Scientist: The nanobody covers a mostly helical surface of a NIPSNAP family protein from Leisingera, where aromatic side chains lie among acidic and basic ones.

The target sequence is: MLYDLRTYRCRPGTMRRQLDFYAEQGFDAQRRHLGEPLFYGSVETGDVNSYVHLWQYRDAADRQTRRAALYKDPDWLEYRTRGAAFGYQTEQHNTLLRPAAFWTPPHQD

The starting nanobody is: DVQLVESGGGLVQPGGSLRLSCAASESSAFSSYVAWYRQGPGEQRELVAVIANNSETAYADSVKGRFTISRDNAKNMVYLLMSNLRPEDTAVYYCNRKKRNPWGQGTQVTVSS

How does it sit there?

Colleague: CDR1 meets the target's F21, E24, Q25 and F86, while CDR2 lies over R17, A85, F86 and Y88. The framework and CDR3 cover the target's stretch from P74 to R82. Numbering runs sequentially along each chain, without an antibody scheme. All structures and changes in binding here are computed by a model that rates predicted interfaces, and none is measured. Each variant is built on, and compared with, the best design so far, the incumbent.

Scientist: What does A35->Y do in the binder's CDR1?

Colleague: The calculation strongly disfavors it. Alanine only grazes the target's R82, and with tyrosine the model finds no reliable placement for the nanobody. There may be too little room for a ring.

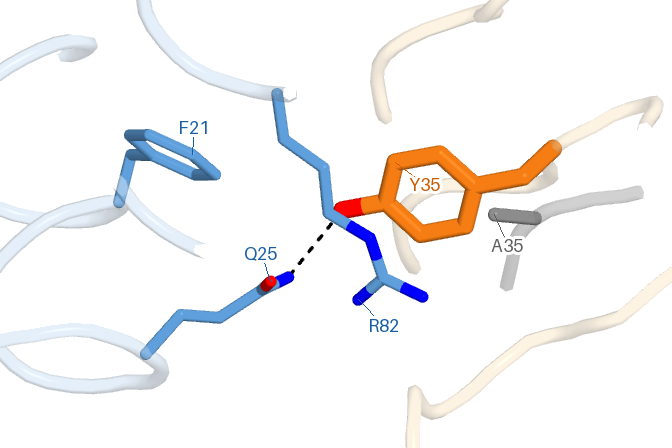
A35->Y is shown near target F21, Q25 and R82, with the old side chain gray, the new one orange and target residues blue. These views use one predicted model apiece and draw its polar contacts as dashes; the text follows the consensus of the predictions, so the two can differ.

Scientist: And A52->D, in CDR2?

Colleague: That is disfavored. Alanine rests against the target's F86, whereas the aspartate variant has no dependable pose. A carboxylate is probably a poor replacement for a methyl group beside a nonpolar ring.

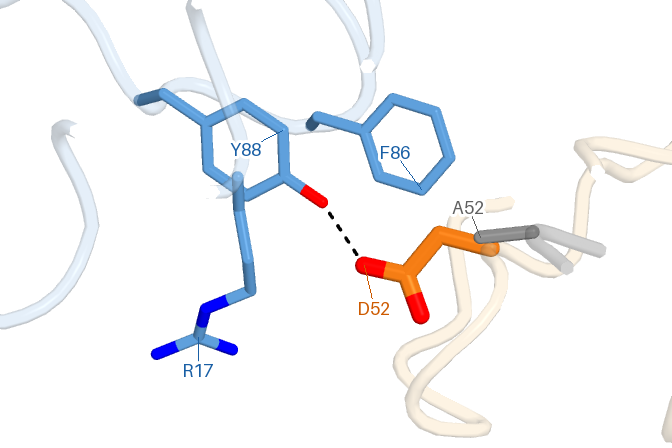
A52->D is shown with target R17, F86 and Y88.

Scientist: What about S32->G + A52->I + K99->F, across the three CDRs?

Colleague: The combination is heavily disfavored. In the incumbent, S32 hydrogen bonds to the target's E24, A52 touches F86, and K99 lies against P74 and E78. The variant's placement is uncertain, and no single substitution can be blamed.

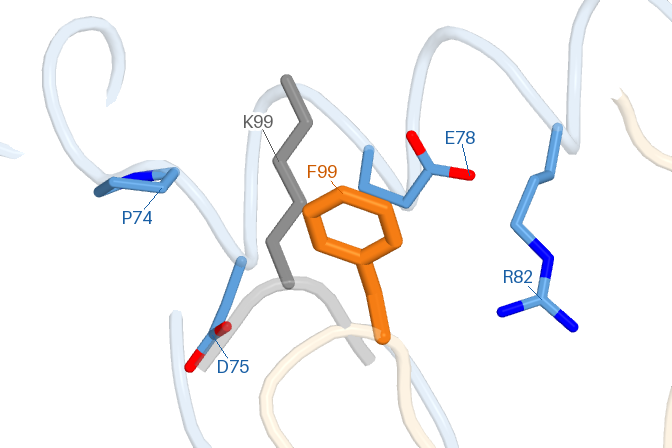
K99->F is shown with target P74, D75, E78 and R82.

Scientist: How does E56->I fare in CDR2?

Colleague: It is strongly disfavored. The glutamate packs against the target's R17, F86 and Y88, forming a salt bridge with R17 and a hydrogen bond with Y88. Isoleucine can make neither polar interaction, which may be why no convincing complex emerges.

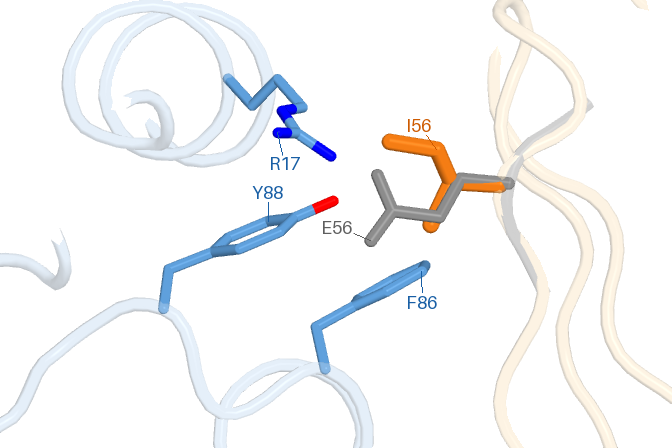
E56->I is shown with target R17, F86 and Y88, the variant laid onto the earlier design's pose.

Scientist: Back in CDR1, what happens with A35->L?

Colleague: The calculation disfavors this sharply too. Alanine's light touch on the target's R82 gives way to an uncertain pose. Since leucine and tyrosine fare alike, bulk looks a likelier problem than aromatic character.

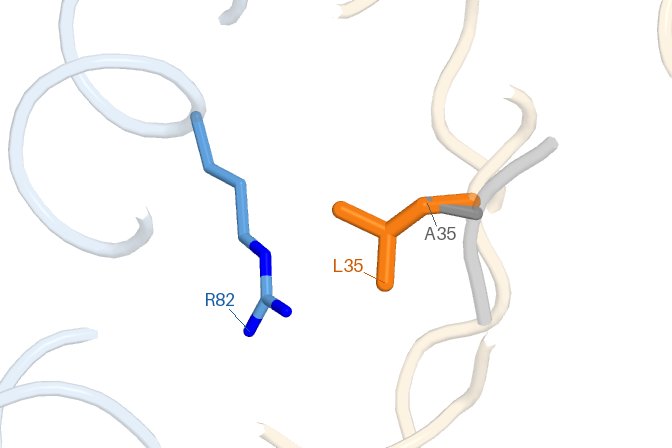
A35->L is shown beside target R82.

Scientist: What of V50->L, in CDR2?

Colleague: The calculation is about indifferent, so valine stays. Valine contacts the target's F86, and leucine keeps that while also reaching R82. Either aliphatic side chain seems to suit the ring, and the added reach brings no clear predicted gain.

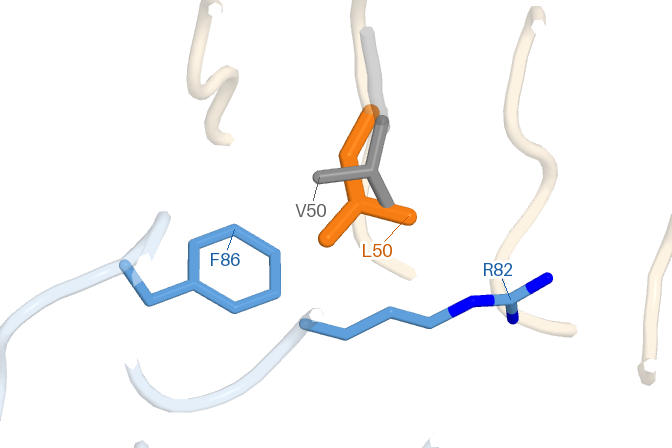
V50->L is shown with target R82 and F86.

Scientist: Suppose we take A35->K + R97->L + K98->R?

Colleague: That is disfavored by a wide margin, with no trustworthy pose. Originally A35 brushes the target's R82, the backbone of R97 in CDR3 hydrogen bonds to it, and K98 skims it and nearby polar residues. Crowding at binder position 35 would fit the earlier variants, but the other substitutions could contribute.

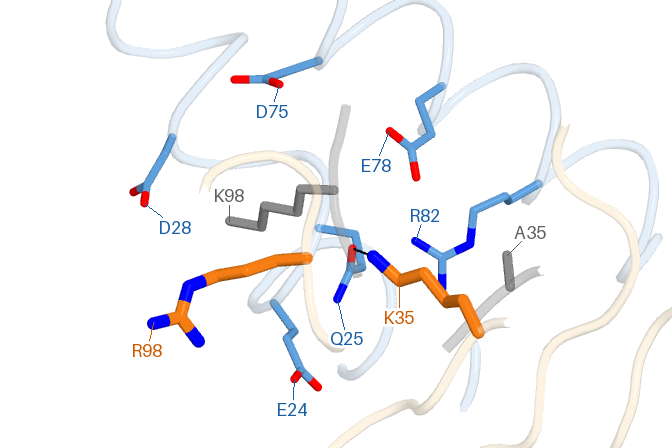
A35->K and K98->R are shown with target E24, Q25, D28, D75, E78 and R82.

Scientist: What does Y33->T do in CDR1?

Colleague: It is neither favored nor disfavored, and tyrosine is kept. The ring packs against the target's F21, E24, Q25 and F86. Threonine retains packing on Q25 and hydrogen bonds to E24 through both side chain and backbone, while the binder's S32 loses its own bond to E24. The new polar contacts may offset what is lost.

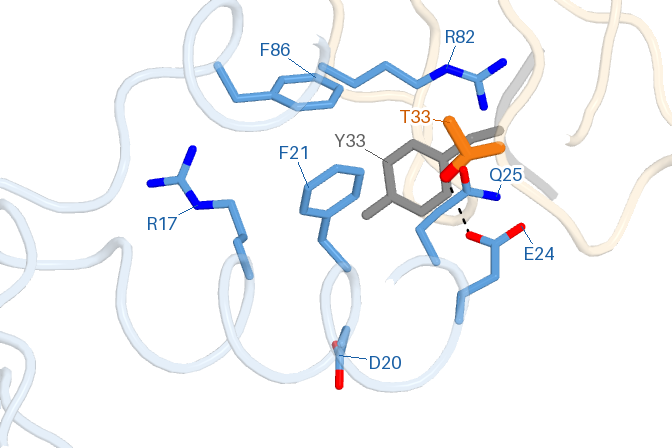
Y33->T is shown with target R17, D20, F21, E24, Q25, R82 and F86.

Scientist: And R100->K, in CDR3?

Colleague: The calculation disfavors it. Arginine packs against the target's D75, with a salt bridge and a backbone hydrogen bond, despite the like charge of the target's R32 nearby. Lysine leaves the pose unresolved. Positive charge alone appears insufficient, so the reach and shape of arginine's guanidinium group may matter.

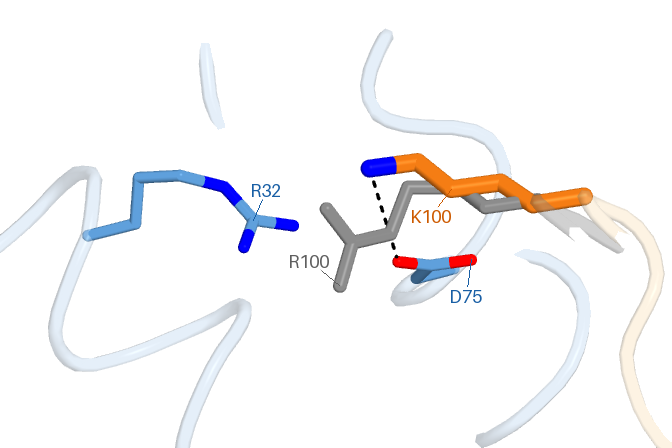
R100->K is shown with target R32 and D75.

Scientist: How about A58->G, in CDR2?

Colleague: This is favored and becomes the incumbent. Alanine packs against the target's A85 and F86, which glycine hardly touches. However, the binder's Y59 gains a backbone-to-backbone hydrogen bond with A85, and its K99 backbone bonds to E78. Binder E56 lets go of Y88, and framework Y37 stops packing against E78. Removing the methyl group plausibly lets the two backbones approach.

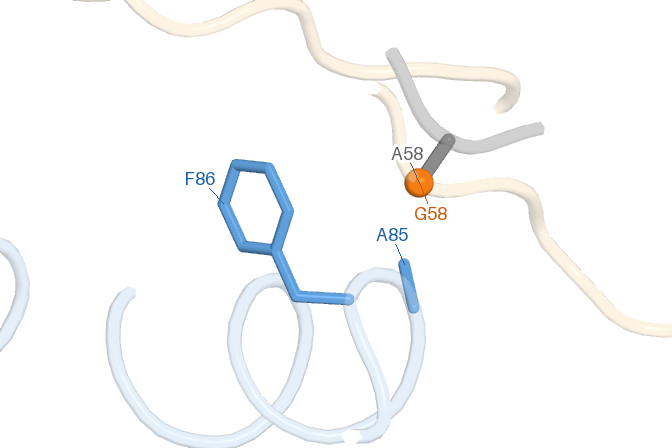
A58->G is shown with target A85 and F86.

Scientist: With that glycine in place, what does R100->L do?

Colleague: It comes out disfavored. The salt bridge with the target's D75 is replaced by packing against P74, and the binder's K99 loses its backbone bond to E78. Binder Y37 and E56 regain packing on E78 and Y88, respectively, but nonpolar contact apparently cannot make up for the lost polar interactions.

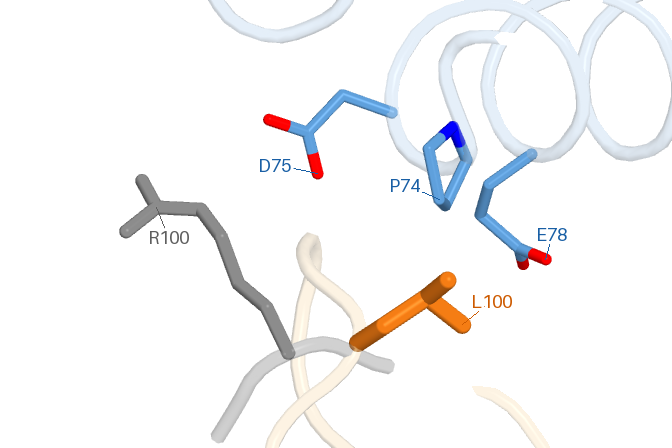
R100->L is shown with target P74, D75 and E78.

Scientist: What about G58->R + Y59->D + K99->R?

Colleague: The calculation strongly disfavors the set and cannot settle on a pose. The incumbent has G58 beside the target's A85 and F86, Y59 bonded to the A85 backbone, and K99 against E78. Arginine might obstruct the approach that glycine seems to allow, though its effect isn't isolated.

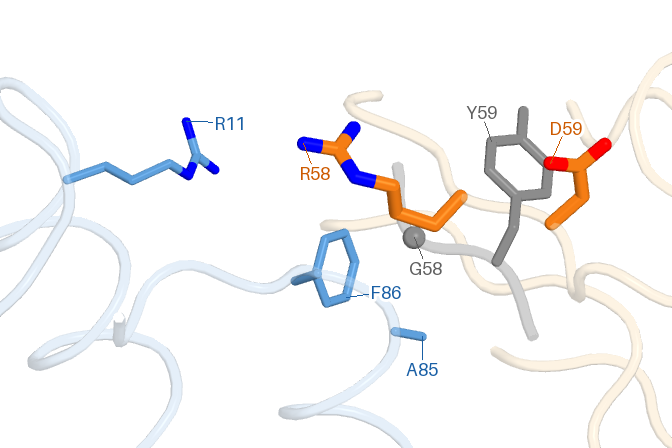
G58->R and Y59->D are shown with target R11, A85 and F86.

Scientist: And Y33->F + A52->V + Y59->N?

Colleague: Together they are heavily disfavored, and the binding arrangement becomes uncertain. Beforehand, Y33 covers the target's F21, E24, Q25 and F86, A52 just reaches F86, and Y59 bonds to A85. That bond uses the backbone, and threonine is tolerated at binder position 33, so these contacts don't identify a culprit.

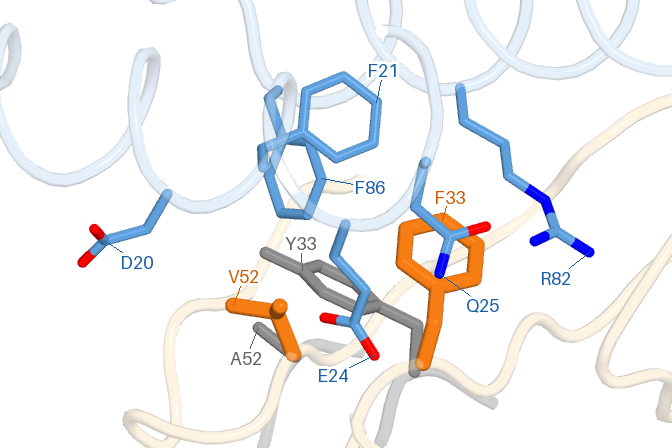
Y33->F and A52->V are shown with target D20, F21, E24, Q25, R82 and F86.

Scientist: What happens with K98->N, in CDR3?

Colleague: It is disfavored in this background. Lysine lightly touches the target's E24, Q25, E78 and R82, while asparagine only brushes R82. Binder E56 recovers its hydrogen bond to Y88, but K99 loses its backbone bond to E78. The cost may come through that neighbor, or from removing a positive charge near acidic residues.

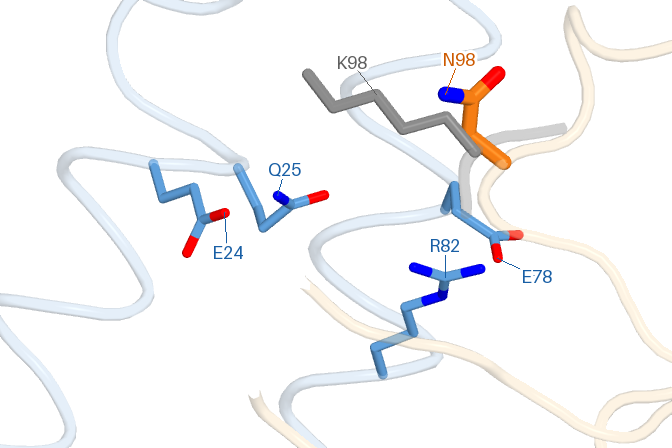
K98->N is shown with target E24, Q25, E78 and R82.

Scientist: How does R100->Y compare?

Colleague: Tyrosine is strongly disfavored. It packs against the target's D75 but cannot form arginine's salt bridge. The binder's K99 again loses its backbone bond to E78, although Y37 regains packing there. Together with lysine and leucine, this suggests a specific preference for arginine.

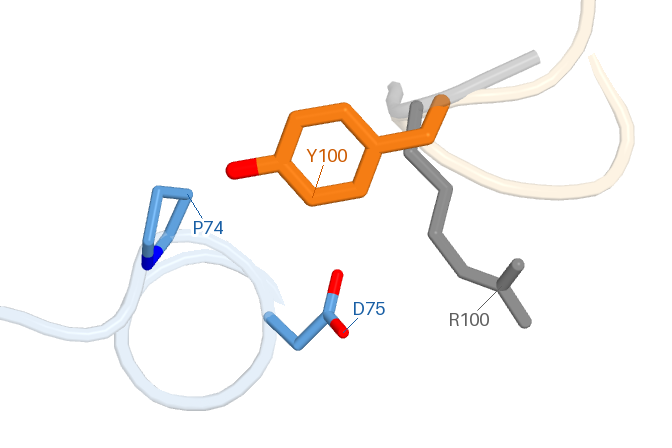
R100->Y is shown with target P74 and D75.

Scientist: What does N54->R do in CDR2?

Colleague: The calculation favors it, making it the new incumbent. Asparagine has no lasting contact with the target, and arginine just reaches the target's D20. A long, positive side chain may suit this acidic edge, though so faint a contact makes that explanation tentative.

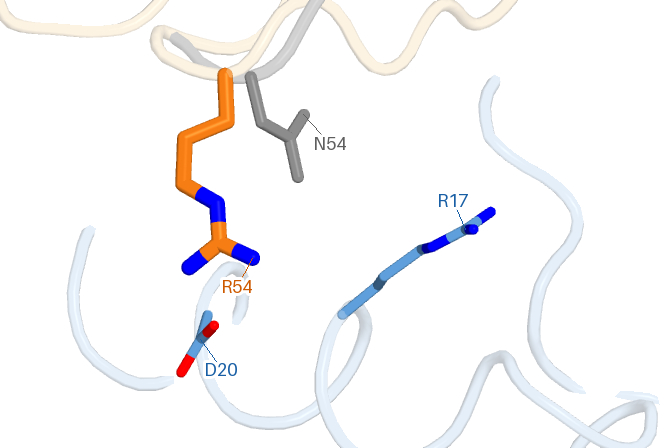
N54->R is shown with target R17 and D20.

Scientist: And A29->L, in CDR1?

Colleague: It is favored and carried forward. Neither side chain makes steady contact with the target. Elsewhere, binder V50 gains packing on the target's R82 and A52 on F86, while R54 comes near the like charge of R16. Leucine may alter how the loops sit, but no direct contact explains the result.

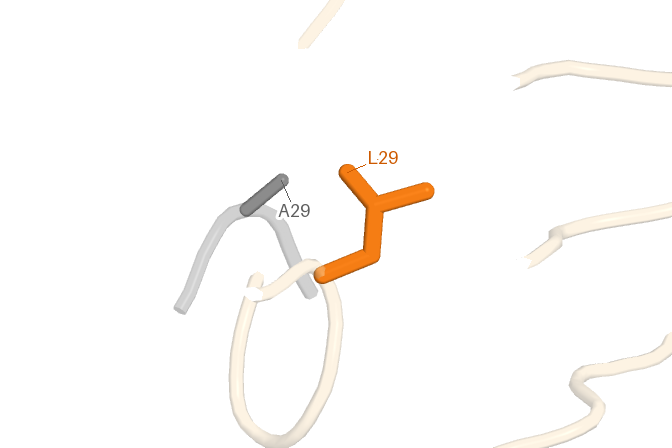
A29->L is shown, with no target residue close enough to be drawn.

Scientist: What about K99->P, in CDR3?

Colleague: The calculation disfavors that substitution. Lysine packs against the target's E78 and makes a backbone hydrogen bond to it, whereas proline keeps only the packing. Proline has no backbone amide hydrogen to donate, which may account for the missing bond and the cost in this setting.

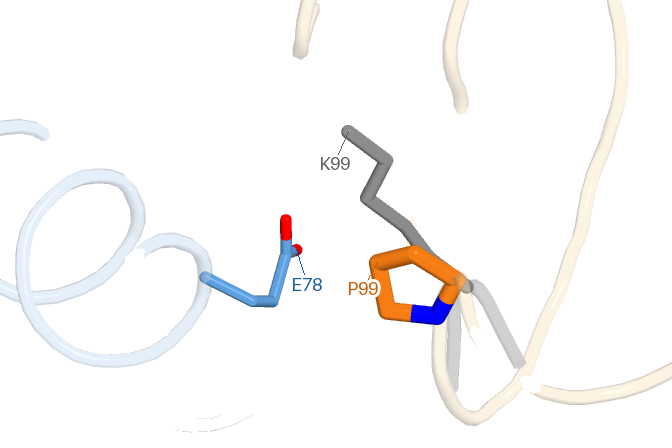
K99->P is shown beside target E78.

Scientist: And A52->G + K98->N + K99->P?

Colleague: This combination is favored and becomes the incumbent. Glycine loosens the packing on the target's F86. Asparagine gives up the packing and salt bridge that K98 by now has with E78, and only grazes D75 and R82. Proline again keeps its E78 packing without the backbone bond. Meanwhile, binder Y33 and N53 gain hydrogen bonds to E24, Y37 packs against E78, and E56 loses its packing on R17.

Both CDR3 substitutions are disfavored singly, so their effects evidently depend on context. The nanobody may settle differently toward the target's E24, but glycine is never tried alone and cannot be given the credit.

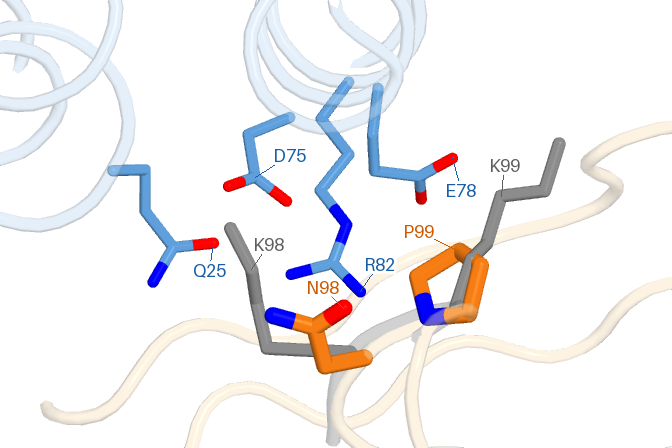
K98->N and K99->P are shown with target Q25, D75, E78 and R82.

Scientist: Which design is best overall?

Colleague: The one carrying A29->L + A52->G + N54->R + A58->G + K98->N + K99->P. The calculation strongly favors it over the start and models its interface confidently, though real binding remains unknown.

Its sequence is: DVQLVESGGGLVQPGGSLRLSCAASESSLFSSYVAWYRQGPGEQRELVAVIGNRSETGYADSVKGRFTISRDNAKNMVYLLMSNLRPEDTAVYYCNRNPRNPWGQGTQVTVSS

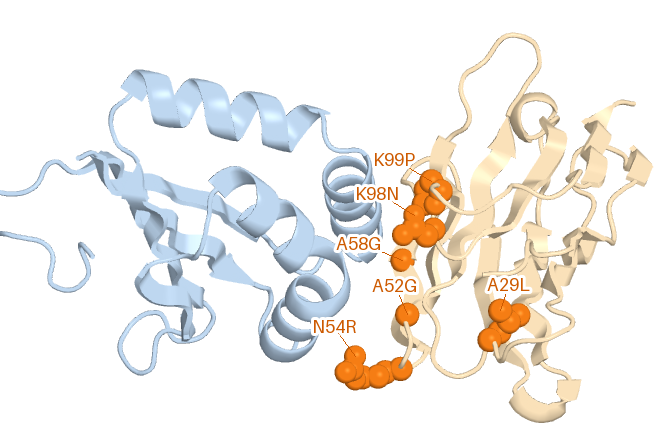
The whole final complex is shown with the target pale blue, the binder pale orange and side chains that differ from the start as orange spheres.

Scientist: So what does this target want from a binder?

Colleague: The predictions favor nonpolar cover for the target's F86, with polar partners for the acidic residues on either side. Binder Y33, V50 and E56 pack against F86, and threonine at 33 or leucine at 50 is tolerated. The target's E24 takes hydrogen bonds from Y33 and N53 and a salt bridge from R54, which also lies against D20.

Farther along, framework Y37 hydrogen bonds to the target's E78 and R82, L47 packs against T81 and R82, and P99 rests on E78. Those framework residues are never varied, so their importance is inferred from contacts. The binder's R97 and Y59 use their backbones to bond to R82 and A85, the latter seemingly helped by glycine at 58. Arginine is preferred at binder position 100, where it forms salt bridges with the target's D73 and D75.

The predictions argue against bulk at binder position 35, aspartate at 52, isoleucine at 56, and lysine, leucine or tyrosine at 100. They favor leucine at 29 for reasons that remain unclear, and support asparagine at 98 and proline at 99 only as a set with glycine at 52.